The surface this binder covered, on a NUDIX hydrolase from Bacteroidota, was a set of strands rich in lysine and arginine, with a few acidic residues among them and a polar helix end nearby. Every structure and outcome here was computed, with no experiment to confirm it.

The target sequence: MAKQNVSLKARLILYYKGQILLLKQTKPNGGNYTLVGGNVESDESAKQSLIRESFEEAGITIREEDLHLVHVRHKLDEDKHRIVLYFKAYKWEGKLKARETHKFKEAEWFFLEELPKNLTNTVRHVLDEYRKGHLYSEFTDLKGRPSVAVTAPKKTEPGLSTKTERPVPDKKPKTKDGKGK

The starting 73-residue minibinder: QLKLDESMFPMPKSPQSFLDDIEKKYGKNSLVYKIAKEVMDEAIYLGVIDDADFEADDFKKAIRLINERMAQV

In silico complex, binder last:
Amino acid sequence: MAKQNVSLKARLILYYKGQILLLKQTKPNGGNYTLVGGNVESDESAKQSLIRESFEEAGITIREEDLHLVHVRHKLDEDKHRIVLYFKAYKWEGKLKARETHKFKEAEWFFLEELPKNLTNTVRHVLDEYRKGHLYSEFTDLKGRPSVAVTAPKKTEPGLSTKTERPVPDKKPKTKDGKGK
Amino acid sequence: QLKLDESMFPMPKSPQSFLDDIEKKYGKNSLVYKIAKEVMDEAIYLGVIDDADFEADDFKKAIRLINERMAQV
């Protein structure tokens, strides 16, 4: 009996006044906006992984108690289970900036209603599910029979959101409130 | 008939870097590149290939999908 092939990742939805943080990949790494995060290593929990990645990629420190699971994506990819845990945070410390500059060229805030065109399709789909209040999404691709199920990415028209009452922060946001609240 | 194999390419960092490697090897105007571009754009749009977390499994799948499409031409 073969063991299951499983990968585990954790991703950050860093939230600030109706906006989330995205990192723009350098062109060799995709050239798209994506979320902070990555693989959970064998010697750390998902929250510990995301705290480490937040510092490495974005220069910020997040307390474990300030991370709240808000979505899980399960992709069954032929003979591999891919699990991504999405944690939301409202608080952090440190000066936010894109780091690991061979991978990321900038960090930028976007209103959830005005996400960029060049957002990775997977993240766009997850954010759509998250905004609907769904805790779980899945996609199944079994040998030669991919499922274009409810979890497939939807085409999203940029800039068509009608929510307009909040001022948009500057392109290089700083943490405004990262301490002890 | 041309058939792509994983050994012809280094492990790509992204779907775009894989397309760039195909373009470099066969040329932008090649049938292989045009098919690869179309297949990859479709697969990413449908969620079949994960563009946020592109891994070895996505690379293997991309090769298979491109070869399947080329066999139909």
């Amino acid at each position: 009996m073969a063991k299951q092939n499983v990968s585990l990742k954790a991703r950050l939805i860093l939230y600030y006044k109706g906006q989330i943080l995205l990192l723009k990949q350098t062109k060799p790494n995709g050239g798209n906006y994506t979320l902070v995060g990555g693989n959970v290593e064998s010697d750390e929990s998902a929250k510990q992984s995301l705290i480490r990645e937040s510092f490495e990629e974005a220069g910020i420190t997040i307390r474990e108690e300030d991370l709240h699971l808000v979505h899980v994506r399960h992709k069954l990819d032929e003979d591999k289970h891919r699990i991504v845990l999405y944690f939301k945070a409202y608080k952090w410390e440190g000066k936010l900036k894109a780091r690991e500059t061979h991978k990321f060229k900038e960090a930028e805030w976007f209103f959830l209603e005005e996400l960029p065109k060049n957002l990775t399709n997977t993240v766009r789909h997850v954010l759509d599910e998250y905004r609907k209040g769904h805790l779980y999404s899945e996609f199944t691709d079994l040998k030669g029979r991919p499922s274009v199920a409810v979890t497939a990415p939807k085409k999203t028209e940029p800039g068509l959101s009608t929510k307009t009452e909040r001022p948009v922060p500057d392109k290089k946001p700083k943490t405004k409130d990262g301490k002890g609240k | 008939q041309l058939k792509l194999d994983e050994s012809m390419f280094p492990m790509p960092k992204s779907p775009q870097s894989f397309l760039d490697d195909i373009e470099k090897k066969y040329g932008k105007n090649s049938l292989v590149y045009k098919i690869a571009k179309e297949v990859m754009d479709e697969a990413i749009y449908l969620g079949v290939i994960d563009d946020a977390d592109f891994e070895a499994d996505d690379f293997k799948k991309a090769i298979r999908l491109i070869n399947e499409r080329m066999a139909q031409v």

An acidic binder loop lay against target K9, R11, R82 and T120 to T122, while the binder's third helix faced target K75 to K80. Mutations always refer to the binder, and each step was compared with the parent, the best design up to then.

## Step 1: D57L/D58E/R64M

In the third helix, D57 had formed a salt bridge with target K80, D58 with target K75 and R82, and R64 with target E78. Both aspartates also sat near the like charge of target D77. The predicted verdict was a large setback. No reliable pose emerged, perhaps because the hydrophobic replacements could not pair with charges.

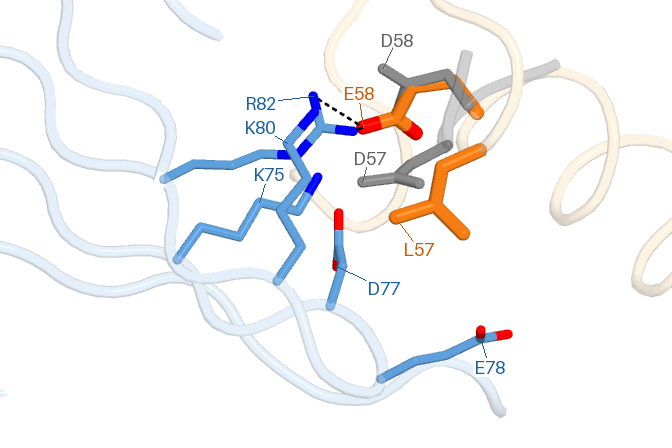
D58E and D57L near target K75, D77, K80 and R82, with old side chains gray, new ones orange and target residues blue. In every panel, a dashed line is a polar contact in that particular model; a bond that most other predictions lack is treated as absent in the text.

## Step 2: S17A/E55M

S17, in the first helix, had grazed target P28, while loop residue E55 bridged target K9, K80 and R82. The variant was predicted to bind less favorably than the parent. Its placement was uncertain, and losing an acid among those positive charges seemed the likelier cause.

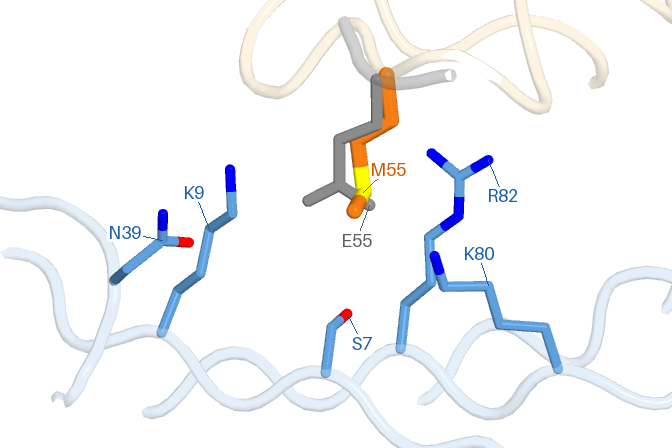
E55M near target K9, K80 and R82.

## Step 3: D50N/A52S/E55M

In the loop, D50 had hydrogen-bonded to target T122, and E55 held its salt bridges. A52 packed against target T120 and T122, its backbone bonding to target R11. Judged against the parent, the predicted hold was far looser. The complex was poorly defined, plausibly because the loop had shed negative charge.

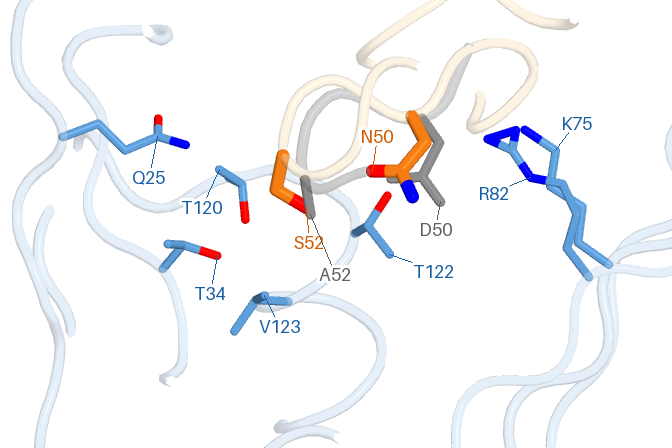
A52S and D50N, laid onto the parent's pose, near target T34, T120 and T122.

## Step 4: K13Y/I44V

Loop residue K13 had brushed target P28 and N29. I44, in the second helix, packed against target N121 and bonded to it through the backbone. The computed result was a setback. Y13 rested on target N29 and V44 kept the old contacts, but binder D53 lost its backbone bond to target R82, which may have mattered.

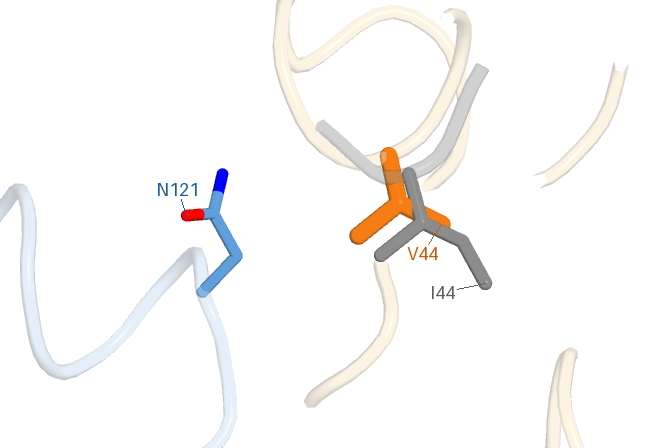
I44V beside target N121.

## Step 5: D50E/E55V/K61E

D50 had bonded to target T122, E55 had faced the basic cluster, and third-helix K61 had paired with target D77 and D141. Modelled binding was much less favorable than the parent's. No dependable arrangement appeared. Valine could not replace E55's charge, and E61 probably faced repulsion from the target's aspartates.

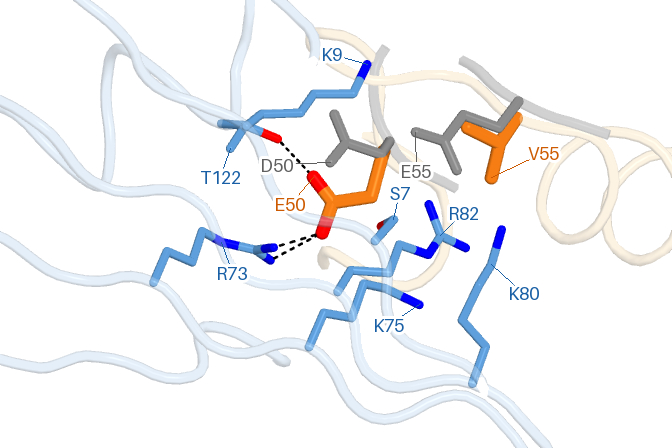
D50E and E55V near target K9, K80, R82 and T122.

## Step 6: S14W/Y45F

Loop residue S14 had skimmed target P28 to G30, and the backbone of second-helix Y45 had bonded to target N121. The modelled grip was far looser than the parent's. The binder's position was unresolved. Tryptophan may have been too bulky, though the contacts offered no clear explanation.

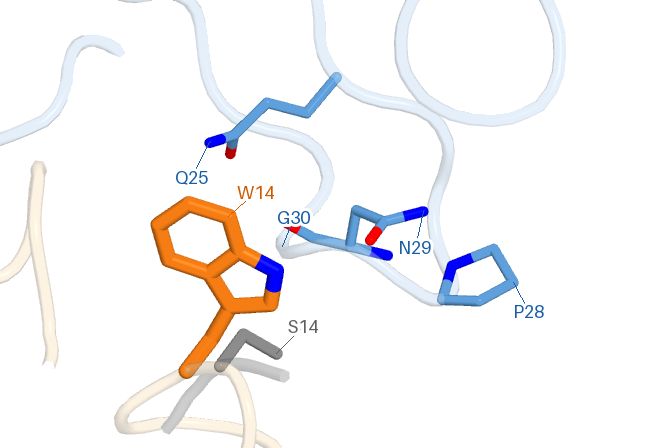
S14W near target P28, N29 and G30.

## Step 7: D53Q/K61N

D53, in the loop, had formed salt bridges with target K9 and R11, and K61 with target D77 and D141. In sum, the prediction was a major setback. No trustworthy pose remained. Amides can hydrogen-bond, but presumably could not stand in for these charge pairs.

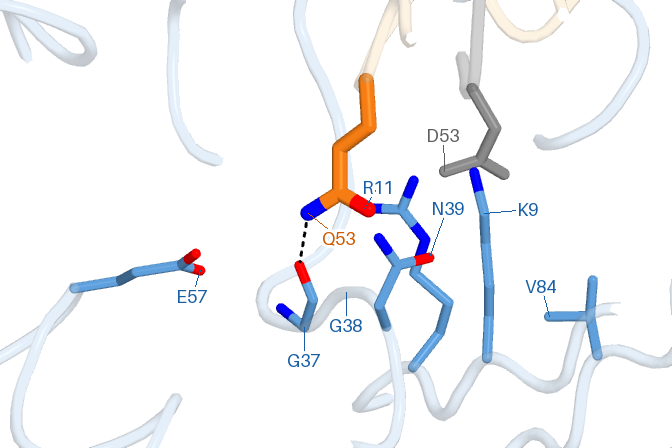
D53Q near target K9 and R11.

## Step 8: V48G/I49M/E55M

Loop residue V48 had packed against target F139, its backbone bonding to target K75. I49 had lightly touched that lysine, and E55 had bridged the basic cluster. From simulations of the complex, the variant was expected to bind far less favorably than the parent. Its docking was uncertain. Besides the lost acid, glycine probably sacrificed packing and loosened the loop.

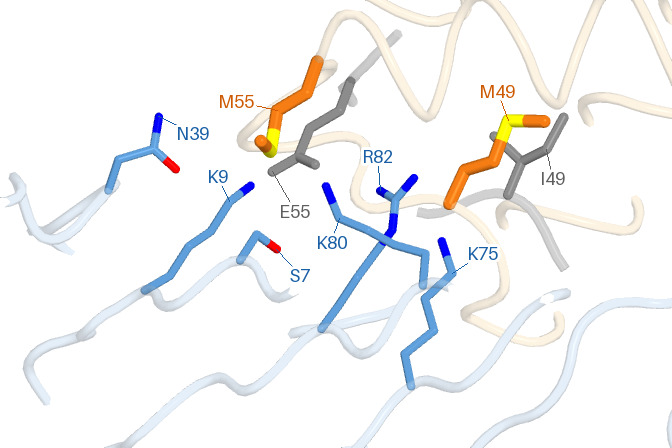
E55M and I49M near target K9, K75, K80 and R82.

## Step 9: I44M/D53E

I44 had rested on target N121, and D53 had paired with target K9 and R11. Against the parent, the predicted hold was looser. No convincing pose was found. Charge was conserved, so side-chain length or shape at either site may have been responsible.

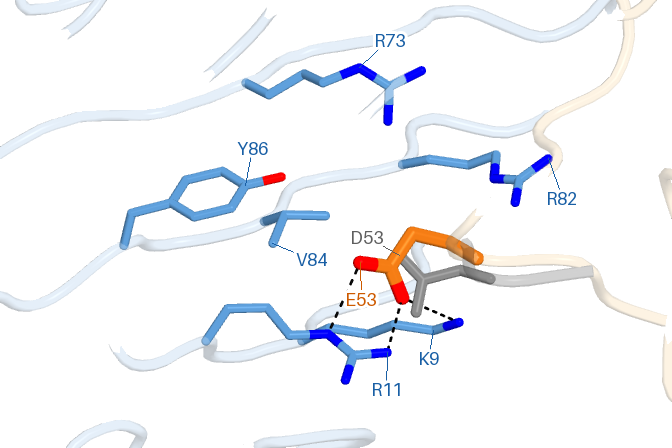
D53E near target K9, R11 and R82.

## Step 10: E55S/D57E

E55 and D57 had shared target K80, with E55 also reaching target K9 and R82. The computed outcome was a large setback. The complex was ill defined, suggesting that a longer acid at binder position 57 could not compensate for losing the one at 55.

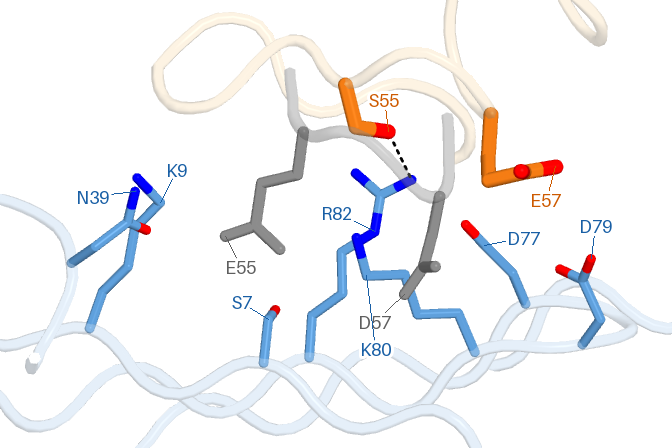
E55S and D57E near target K9, D77, K80 and R82.

## Step 11: Q16N/L46A

Q16, in the first helix, had made no lasting target contact, and L46, in the second, had only grazed target F139. This variant was predicted to bind more favorably than the parent, and it became the new parent.

N16 packed against target G30 and hydrogen-bonded to its backbone, while binder K13 settled onto target N29. A46 still only grazed target F139. The shorter amide may have anchored this edge of the interface, although neither mutation was tried alone.

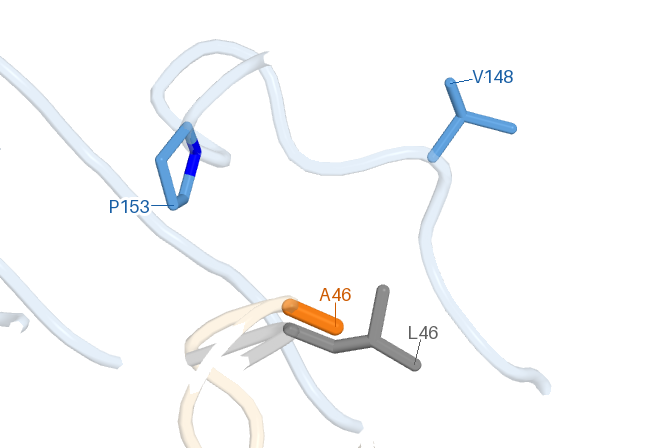
L46A with target V148 and P153.

## Step 12: A46I/E55R

A46 had lain at the fringe of target F139, and E55 had faced the target's basic cluster. Judged against the new parent, the predicted hold was much looser. No credible pose appeared. Arginine among lysines and another arginine would probably be repelled.

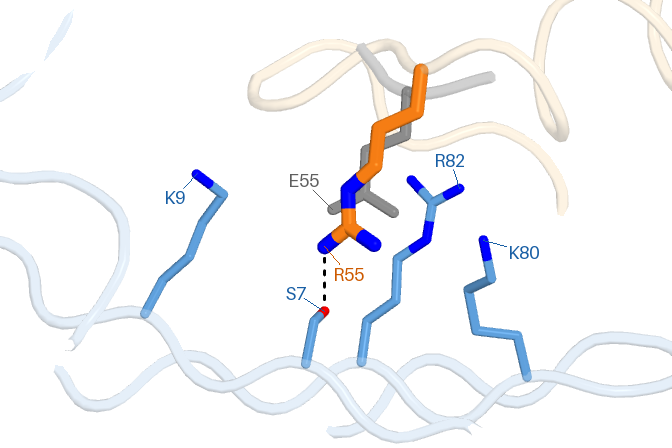
E55R near target K9, K80 and R82.

## Step 13: D50N/D53Y

D50 had bonded to target T122, and D53 had bridged target K9 and R11. The prediction amounted to a severe setback. The binder could not be placed reliably, likely because the loop lost charge and had to accommodate a large ring.

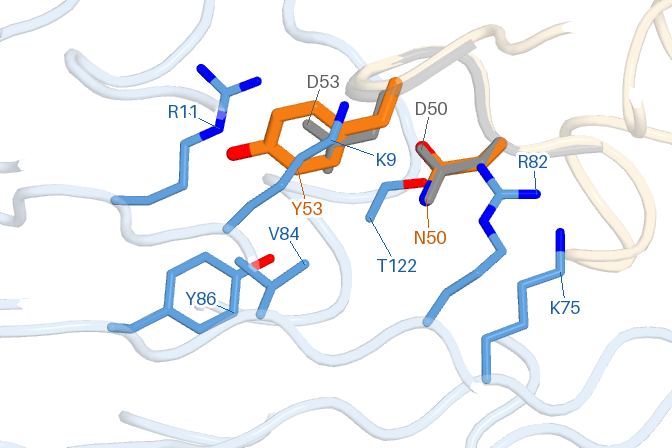
D53Y and D50N, laid onto the parent's pose, near target K9, R11, R82 and T122.

## Step 14: A46I/D50E

A46 had made glancing contact with target F139, while D50 packed against and bonded to target T122. Computed binding was far less favorable than the parent's. The pose was again doubtful. With charge unchanged, glutamate's extra reach or isoleucine's branched bulk may have spoiled the fit.

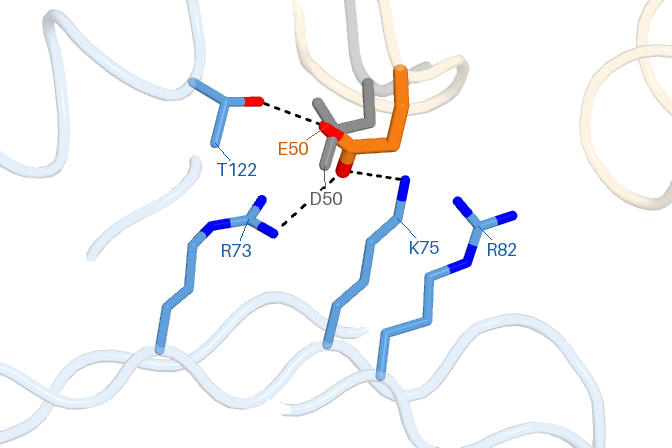
D50E near target R73, K75, R82 and T122.

## Step 15: V48I/A52D/M70L

V48 had packed against target F139, and A52 against target T120 and T122 beside R11. M70, in the third helix, had no persistent target contact. Compared with the parent, the predicted hold was firmer, and all three mutations were carried forward.

D52 kept alanine's contacts, adding a salt bridge to target R11 and hydrogen bonds to target T34 and T120. I48 retained valine's contacts, and L70 stayed clear of the target. Binder D53 switched a salt bridge from target R11 to R82, while binder D51 lost a hydrogen bond to target T122 and binder E55 stopped packing against target R82. An acid suited to this basic, hydroxyl-lined spot seemed the best explanation, though no variant isolated it.

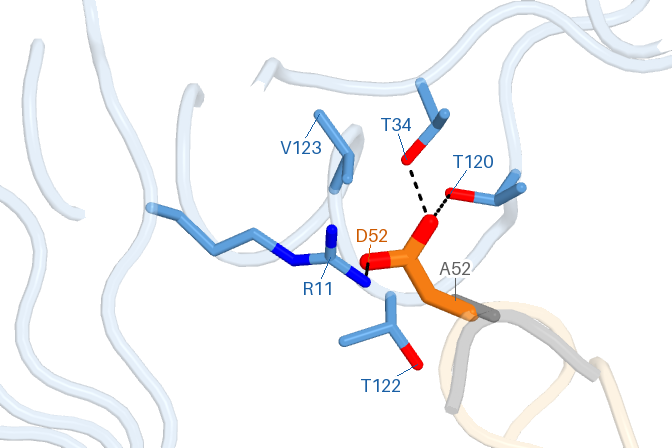
A52D near target R11, T34, T120 and T122.

## Step 16: I44L/Y45F/Q72R

I44 had packed against and bonded to target N121, which Y45 now only brushed. Q72, near the binder's end, had no regular target contact. The computed result was a large setback. L44 scarcely reached target N121, F45 lay against target T151, and R72 remained off the interface. Losing the anchor on target N121 was a plausible cause.

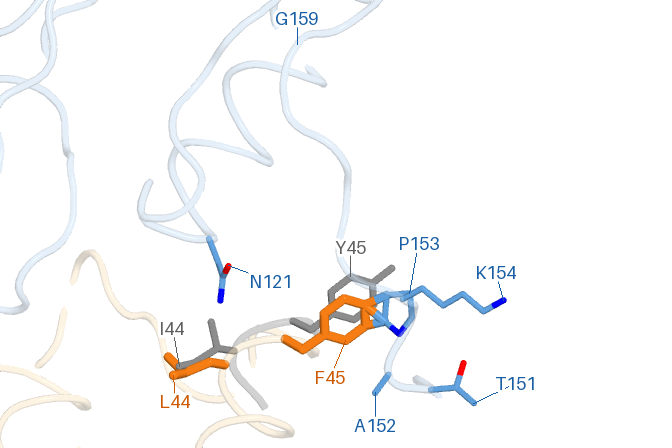
Y45F and I44L near target N121 and T151.

## What the target wanted

The best design came from step 15 and carried Q16N/L46A/V48I/A52D/M70L. Its interface was modelled with confidence, and its predicted binding was far better than the start's.

The final sequence: QLKLDESMFPMPKSPNSFLDDIEKKYGKNSLVYKIAKEVMDEAIYAGIIDDDDFEADDFKKAIRLINERLAQV

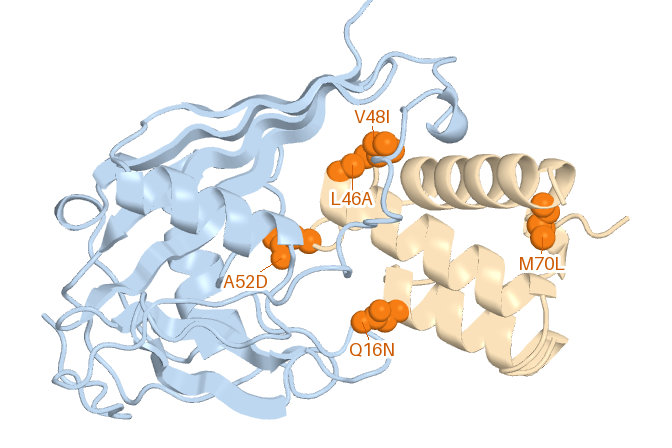
The final complex, with the target pale blue, the binder pale orange and side chains that differ from the start as orange spheres.

Above all, the predictions favored an acidic binder loop: aspartates at 50 to 53 against target K9, R11, T34, R82 and T120 to T122, and glutamate at 55 for target K80. In the third helix they favored complementary charges, with D58 facing target R82, K61 facing target D77 and D141, and R64 facing target E78. Around this core they favored isoleucines at binder 44 and 48, against target N121 and F139, and a short amide at 16 for target G30.

Because mutations always came in groups, the warnings for single positions remained inferences. The predictions argued against removing or reversing the paired charges, especially E55, and against lengthening D50 or D53. They also disfavored replacing I44, or putting glycine at binder 48, tryptophan at 14 or isoleucine at 46.